Mutating an antibody Fv against a bacterial DUF3781 domain-containing protein

The target is a bacterial DUF3781 domain-containing protein: MISGIAENICYTDLVYGRVNKKLKLDSSNQEIEKMVIDILNNPHSKVVKTGKNFYVSDSDRRVRLTVNSFNYRLITADRI

The starting Fv, numbered sequentially along each chain: VH: QVQLQESGPGLVKPSETLSLTCTVSGFPVGKYDNHWVRQAPGKGLEWLGVITFVGDTYYNTPFTSRLTISVDTSKNQFSLKLSSVTAADTAVYYCARLKGGALQHWGQGTLVTVSS VL: EIVLTQSPDFQSVTPKEKVTITCRASQSVYNLLHWYQQKPDQSPKLLIKHATTLQSGIPSRFSGSGSGTDFTLTINSLEAEDAATYYCQQTDSSPWTFGQGTKLEIK

All structures and outcomes here are a model's predictions, and none has been measured.

1. With heavy-chain F53→D/K99→E, predicted binding is far weaker than for the starting design, our first reference. There, F53 rests against target M1, G4, F54 and Y72, and K99 forms a salt bridge with target E7. The mutant cannot be placed reliably, but a charge in an oily patch and an acid facing another acid are both plausible costs.

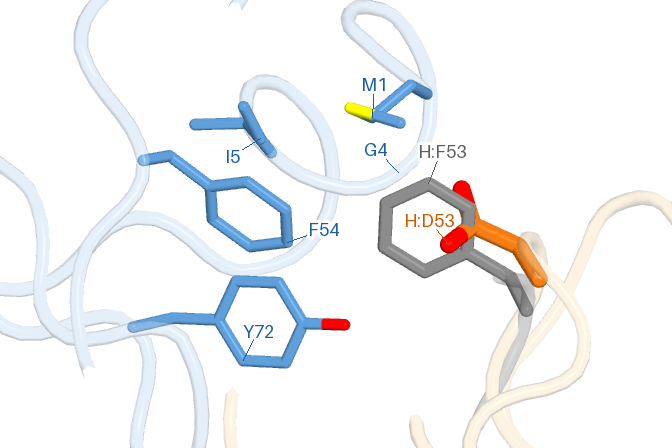
Heavy-chain F53→D, with the old side chain gray, the new one orange, and target M1, G4, I5, F54 and Y72 blue. Throughout, dashed lines are the polar contacts of just the one model drawn; a bond that most other predictions lack is treated as absent in the text.

2. Heavy-chain K99→Y/Q104→A is predicted to be advantageous and becomes the reference. The tyrosine lies against target E7 in place of the salt bridge, so a positive charge seems unnecessary here. Position 104 has no lasting target contact before or after, though its share of the gain cannot be separated.

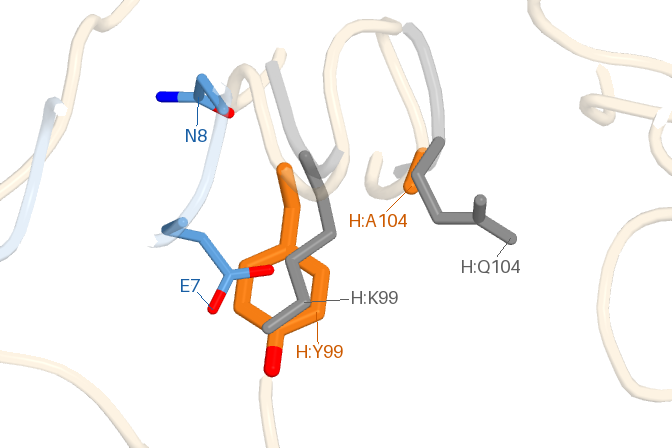
Heavy-chain K99→Y/Q104→A, shown with target E7 and N8.

3. Predicted affinity is much lower with heavy-chain V54→L and light-chain N31→W. In the reference, the valine touches target M1 and F54, and the asparagine hydrogen-bonds to the backbone of target Y11. No dependable bound structure emerges. Both replacements are larger and may crowd the interface.

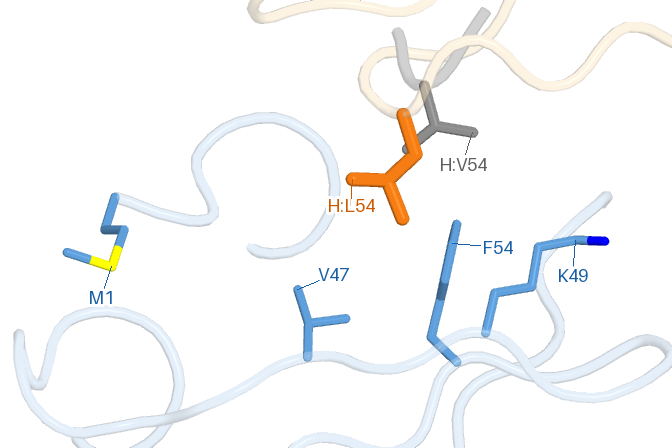
Heavy-chain V54→L with target M1, V47, K49 and F54.

4. Heavy-chain G30→S/G101→A with light-chain S94→A gives stronger predicted binding, and all three carry forward. A101 keeps its backbone hydrogen bond to target N8 and now also nestles against N8 and C10, suggesting that its methyl fills a small gap. Light-chain A94 touches target F70 as the serine did, while heavy-chain S30 makes no steady contact. Heavy-chain Y99 and light-chain T91 also gain hydrogen bonds, to target E7 and N71 respectively. No single mutation can be credited.

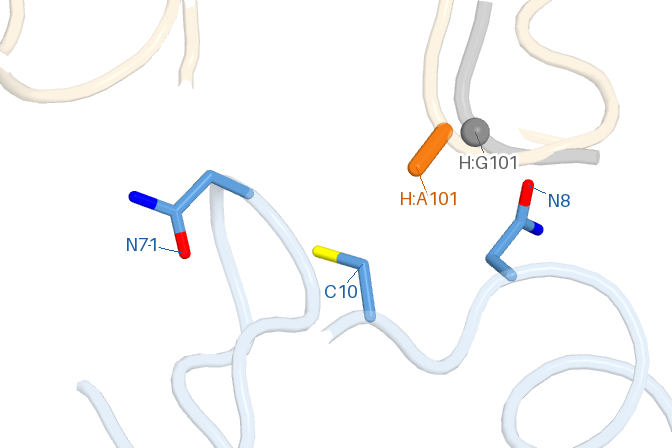
Heavy-chain G101→A with target N8, C10 and N71.

5. Heavy-chain L98→I/Y99→L/G100→L is predicted to be severely damaging. I98 still meets target N8 and Y72, but L99 loses the tyrosine's hydrogen bond and packing with target E7, and L100 loses the glycine's backbone bond to target N8. Neighboring heavy-chain A101 loses its packing too, so the loop may need glycine's flexibility to settle into place.

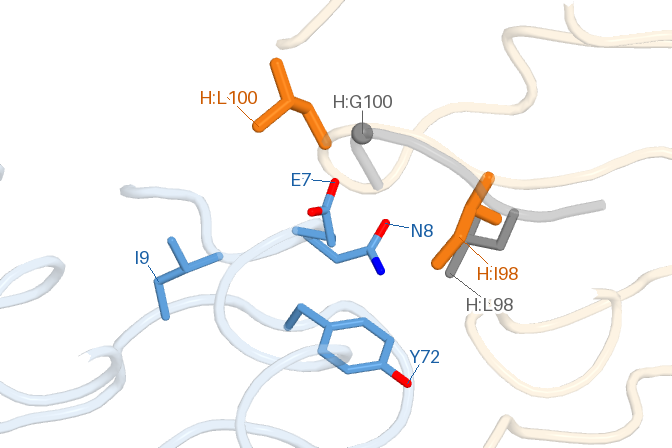
Heavy-chain L98→I/G100→L with target E7, N8, I9 and Y72.

6. Pairing heavy-chain D33→N with light-chain L32→T makes predicted binding far weaker. The aspartate hydrogen-bonds to target Y72 and sits against it, while the leucine touches target T12. Asparagine is a weaker hydrogen-bond acceptor and threonine offers less oily surface, but the mutant's placement is too uncertain to check either explanation.

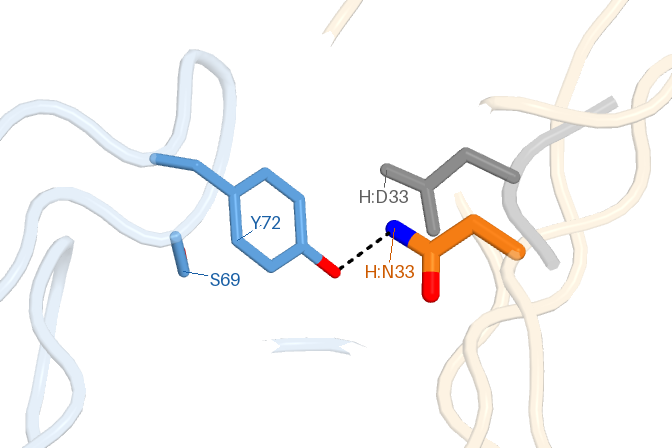
Heavy-chain D33→N with target S69 and Y72.

7. Predicted affinity is higher with heavy-chain L98→Y and light-chain W96→M, making this the reference. The tyrosine keeps the leucine's contacts with target N8 and Y72 and also reaches N71, touching it and hydrogen-bonding to its backbone. The methionine takes over the tryptophan's contact with target F70. The ring's longer reach may help, as may the more pliable methionine.

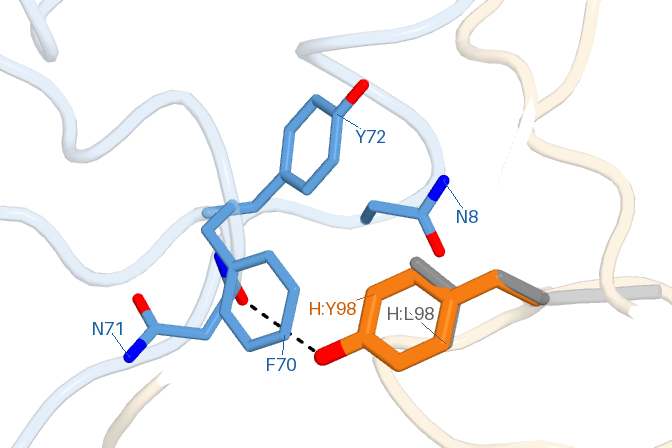
Heavy-chain L98→Y with target N8, F70, N71 and Y72.

8. Heavy-chain D33→I/D56→N lowers predicted affinity sharply. I33 touches target N8 and Y72 but cannot replace the hydrogen bond to Y72, and neutral N56 only grazes target K49, the aspartate's salt-bridge partner. Both designs that replace D33 fare badly, which suggests the acid matters, although each carries a second mutation.

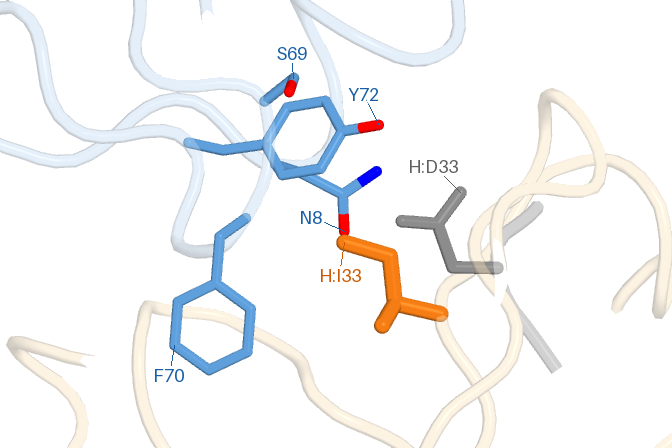
Heavy-chain D33→I with target N8, S69, F70 and Y72.

9. With heavy-chain A101→V and light-chain D92→I, predicted binding is much weaker. The valine still touches target C10 but loses the packing and backbone bond with N8, perhaps because its branched side chain displaces the loop. The isoleucine preserves the backbone bond to target N71 and adds contact with R73, though it removes a negative charge near that arginine.

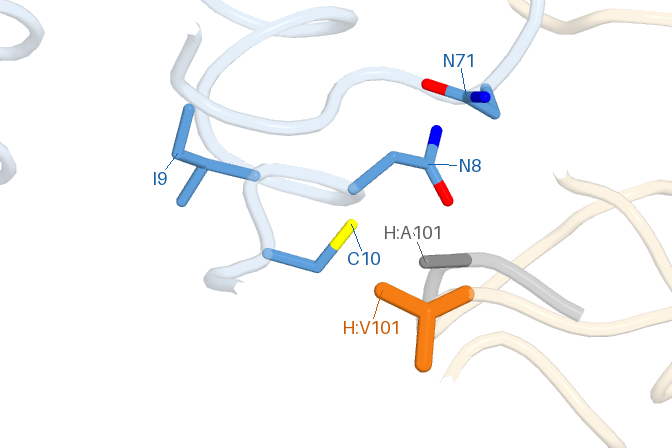
Heavy-chain A101→V with target N8, I9, C10 and N71.

10. Heavy-chain F53→L/Y98→N is predicted to be very damaging. L53 picks up target G4 but lets go of I5 and F54. N98 loses target N71 and only brushes N8 and Y72. The smaller side chains probably leave empty some of the space that the two rings fill.

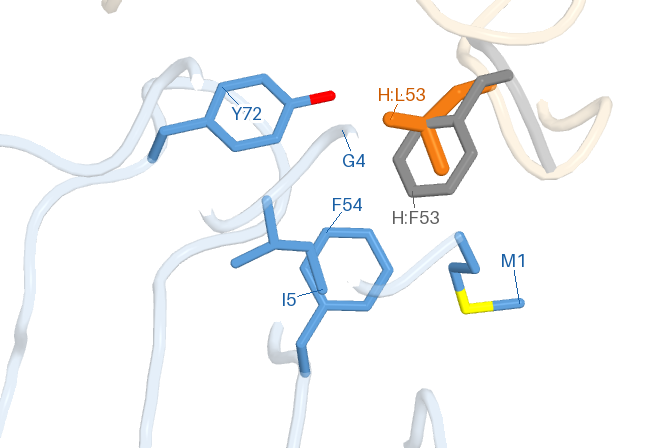
Heavy-chain F53→L with target M1, G4, I5, F54 and Y72.

11. Heavy-chain Y98→F with light-chain Q55→H is predicted to be tolerated, with little change, and the reference stays. The phenylalanine holds on to target N8 and Y72 but gives up both the packing and the hydrogen bond with N71. Light-chain position 55 makes no steady contact either way. The ring at heavy-chain 98 thus appears to matter more than its hydroxyl.

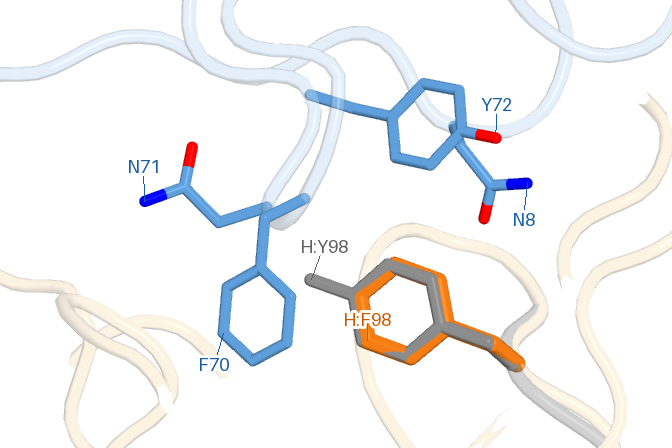
Heavy-chain Y98→F with target N8, F70, N71 and Y72.

12. Predicted affinity is about the same with heavy-chain N34→L and light-chain A94→G, and neither is kept. Heavy-chain position 34 has no persistent target contact in either form. The glycine nearly loses touch with target F70, so the alanine's contact there seems to contribute little.

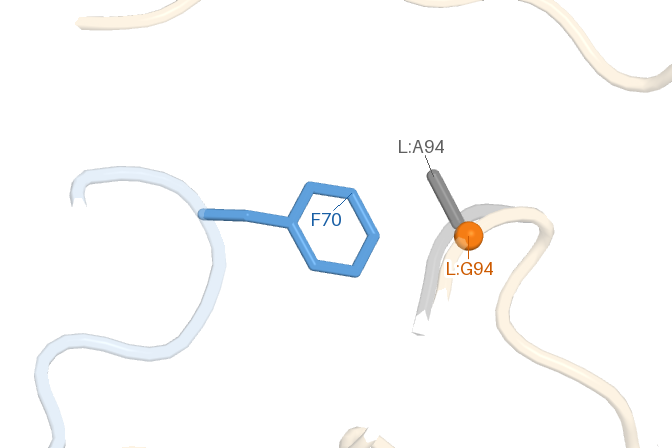
Light-chain A94→G with target F70.

13. Heavy-chain F53→W with light-chain M96→Y leaves predicted binding far weaker. The tryptophan trades target M1 for G4 and hydrogen-bonds to Y72, and the tyrosine replaces packing against target F70 with a bond to its backbone. Meanwhile, heavy-chain W47 loses target F70 and heavy-chain Y98 loses target N71. The larger rings may disturb the fit by more than their new hydrogen bonds repay.

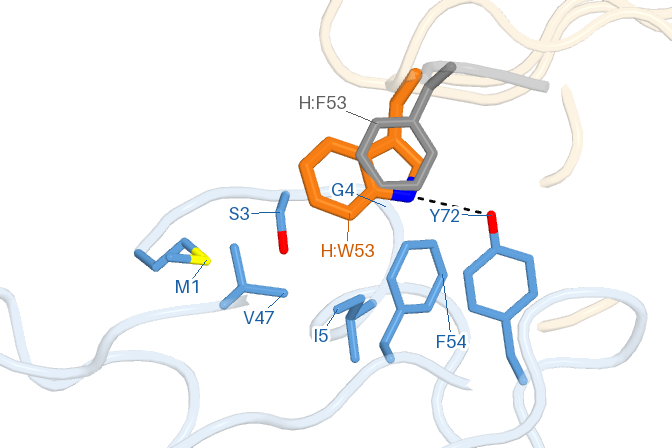
Heavy-chain F53→W with target residues including M1, G4, I5, F54 and Y72.

14. Predicted affinity is lower with heavy-chain Y98→I and light-chain A94→I. Like the earlier leucine, I98 meets target N8 and Y72 but misses N71, while I94 keeps the contact with target F70. Since phenylalanine also misses N71 and is tolerated, the lost ring or the added bulk at light-chain 94 is a likelier cause.

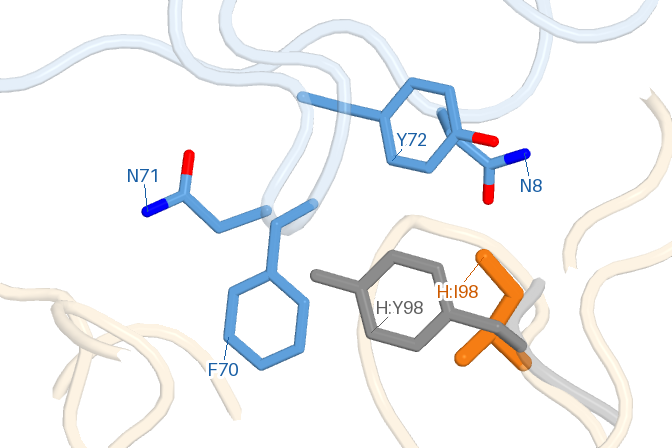
Heavy-chain Y98→I with target N8, F70, N71 and Y72.

15. Heavy-chain G100→K with light-chain N31→F/A94→F is predicted to be highly damaging. The lysine keeps the backbone bond to target N8 and adds a salt bridge with E7, and F94 still meets target F70. However, F31 exchanges a hydrogen bond to the backbone of target Y11 for packing against Y11 and T12. That lost bond, or crowding from three larger side chains, may outweigh the new charge pair.

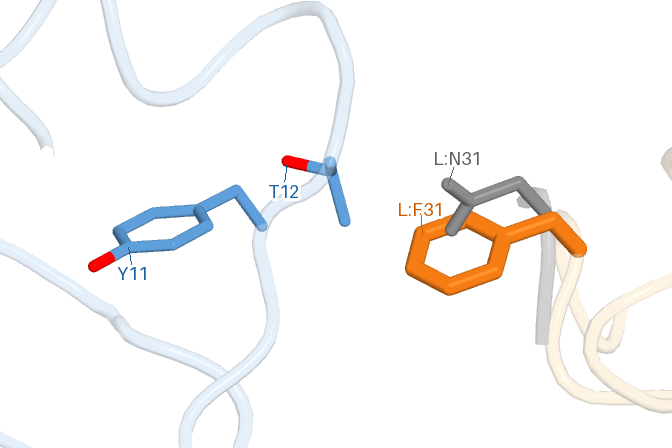
Light-chain N31→F with target Y11 and T12.

16. Heavy-chain Y32→E/Y99→H weakens predicted binding. In the reference, both tyrosines lean on target E7. E32 now puts a negative charge close to that acid, which probably repels it, and H99 stays in contact but loses the hydrogen bond.

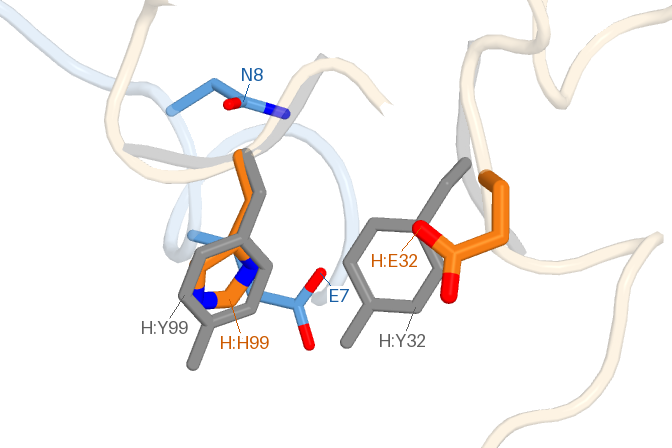
Heavy-chain Y32→E/Y99→H with target E7 and N8.

17. With heavy-chain F53→M/A101→F and light-chain A94→V, predicted affinity is far lower. M53 swaps target M1 for G4, F101 retains the contacts with target N8 and C10, and V94 still touches target F70. Such similar contacts do not explain so large a drop.

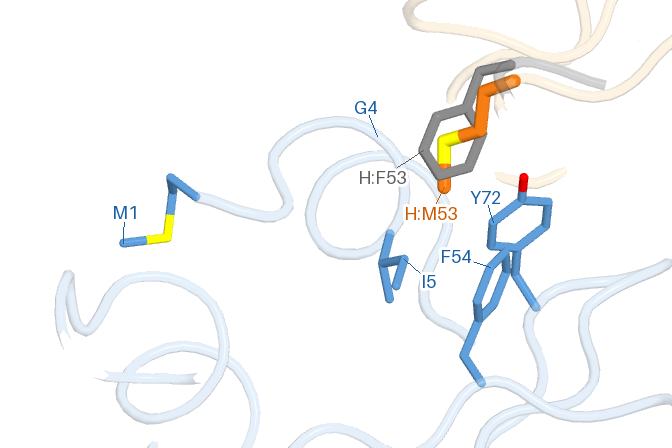
Heavy-chain F53→M with target M1, G4, I5, F54 and Y72.

The best overall is design 7, whose predicted binding is far stronger than the starting design's. It carries heavy-chain G30→S/L98→Y/K99→Y/G101→A/Q104→A and light-chain S94→A/W96→M.

Its sequence: VH: QVQLQESGPGLVKPSETLSLTCTVSGFPVSKYDNHWVRQAPGKGLEWLGVITFVGDTYYNTPFTSRLTISVDTSKNQFSLKLSSVTAADTAVYYCARYYGAALAHWGQGTLVTVSS VL: EIVLTQSPDFQSVTPKEKVTITCRASQSVYNLLHWYQQKPDQSPKLLIKHATTLQSGIPSRFSGSGSGTDFTLTINSLEAEDAATYYCQQTDSAPMTFGQGTKLEIK

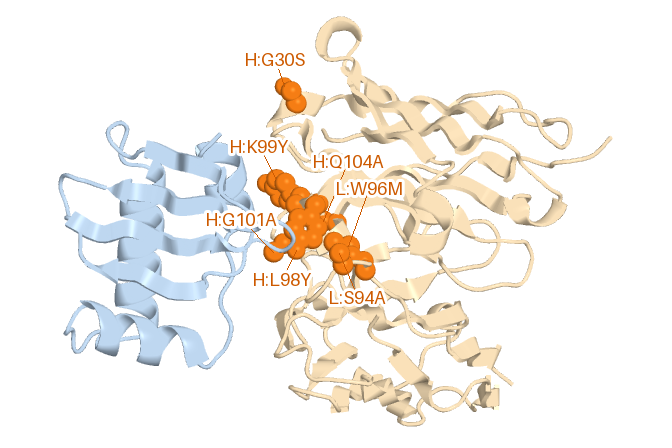
The whole final complex, with the target pale blue, the binder pale orange and the side chains that differ from the start as orange spheres.

What this target wants has to be inferred from mutations made in groups. The predictions favor a heavy-chain CDR3 loop with an aromatic ring at 98 against target N8 and Y72, and tyrosine at 99 against target E7. Glycine at 100 and alanine at 101 complete it, with their backbones bonded to target N8.

Around that loop, they favor phenylalanine at heavy-chain 53 for the target's hydrophobic patch of M1, I5, F54 and Y72, and aspartates at heavy-chain 33 and 56 for target Y72 and K49. On the light chain, they favor asparagine at 31 for the backbone of target Y11, with a small residue at 94 and methionine at 96 beside target F70.

The predictions argue against acids near target E7, extra bulk at heavy-chain 100 and 101 or light-chain 94, and trading established hydrogen bonds for hydrophobic contact. A new hydrogen bond or salt bridge is no assurance of stronger predicted binding if the surrounding fit suffers.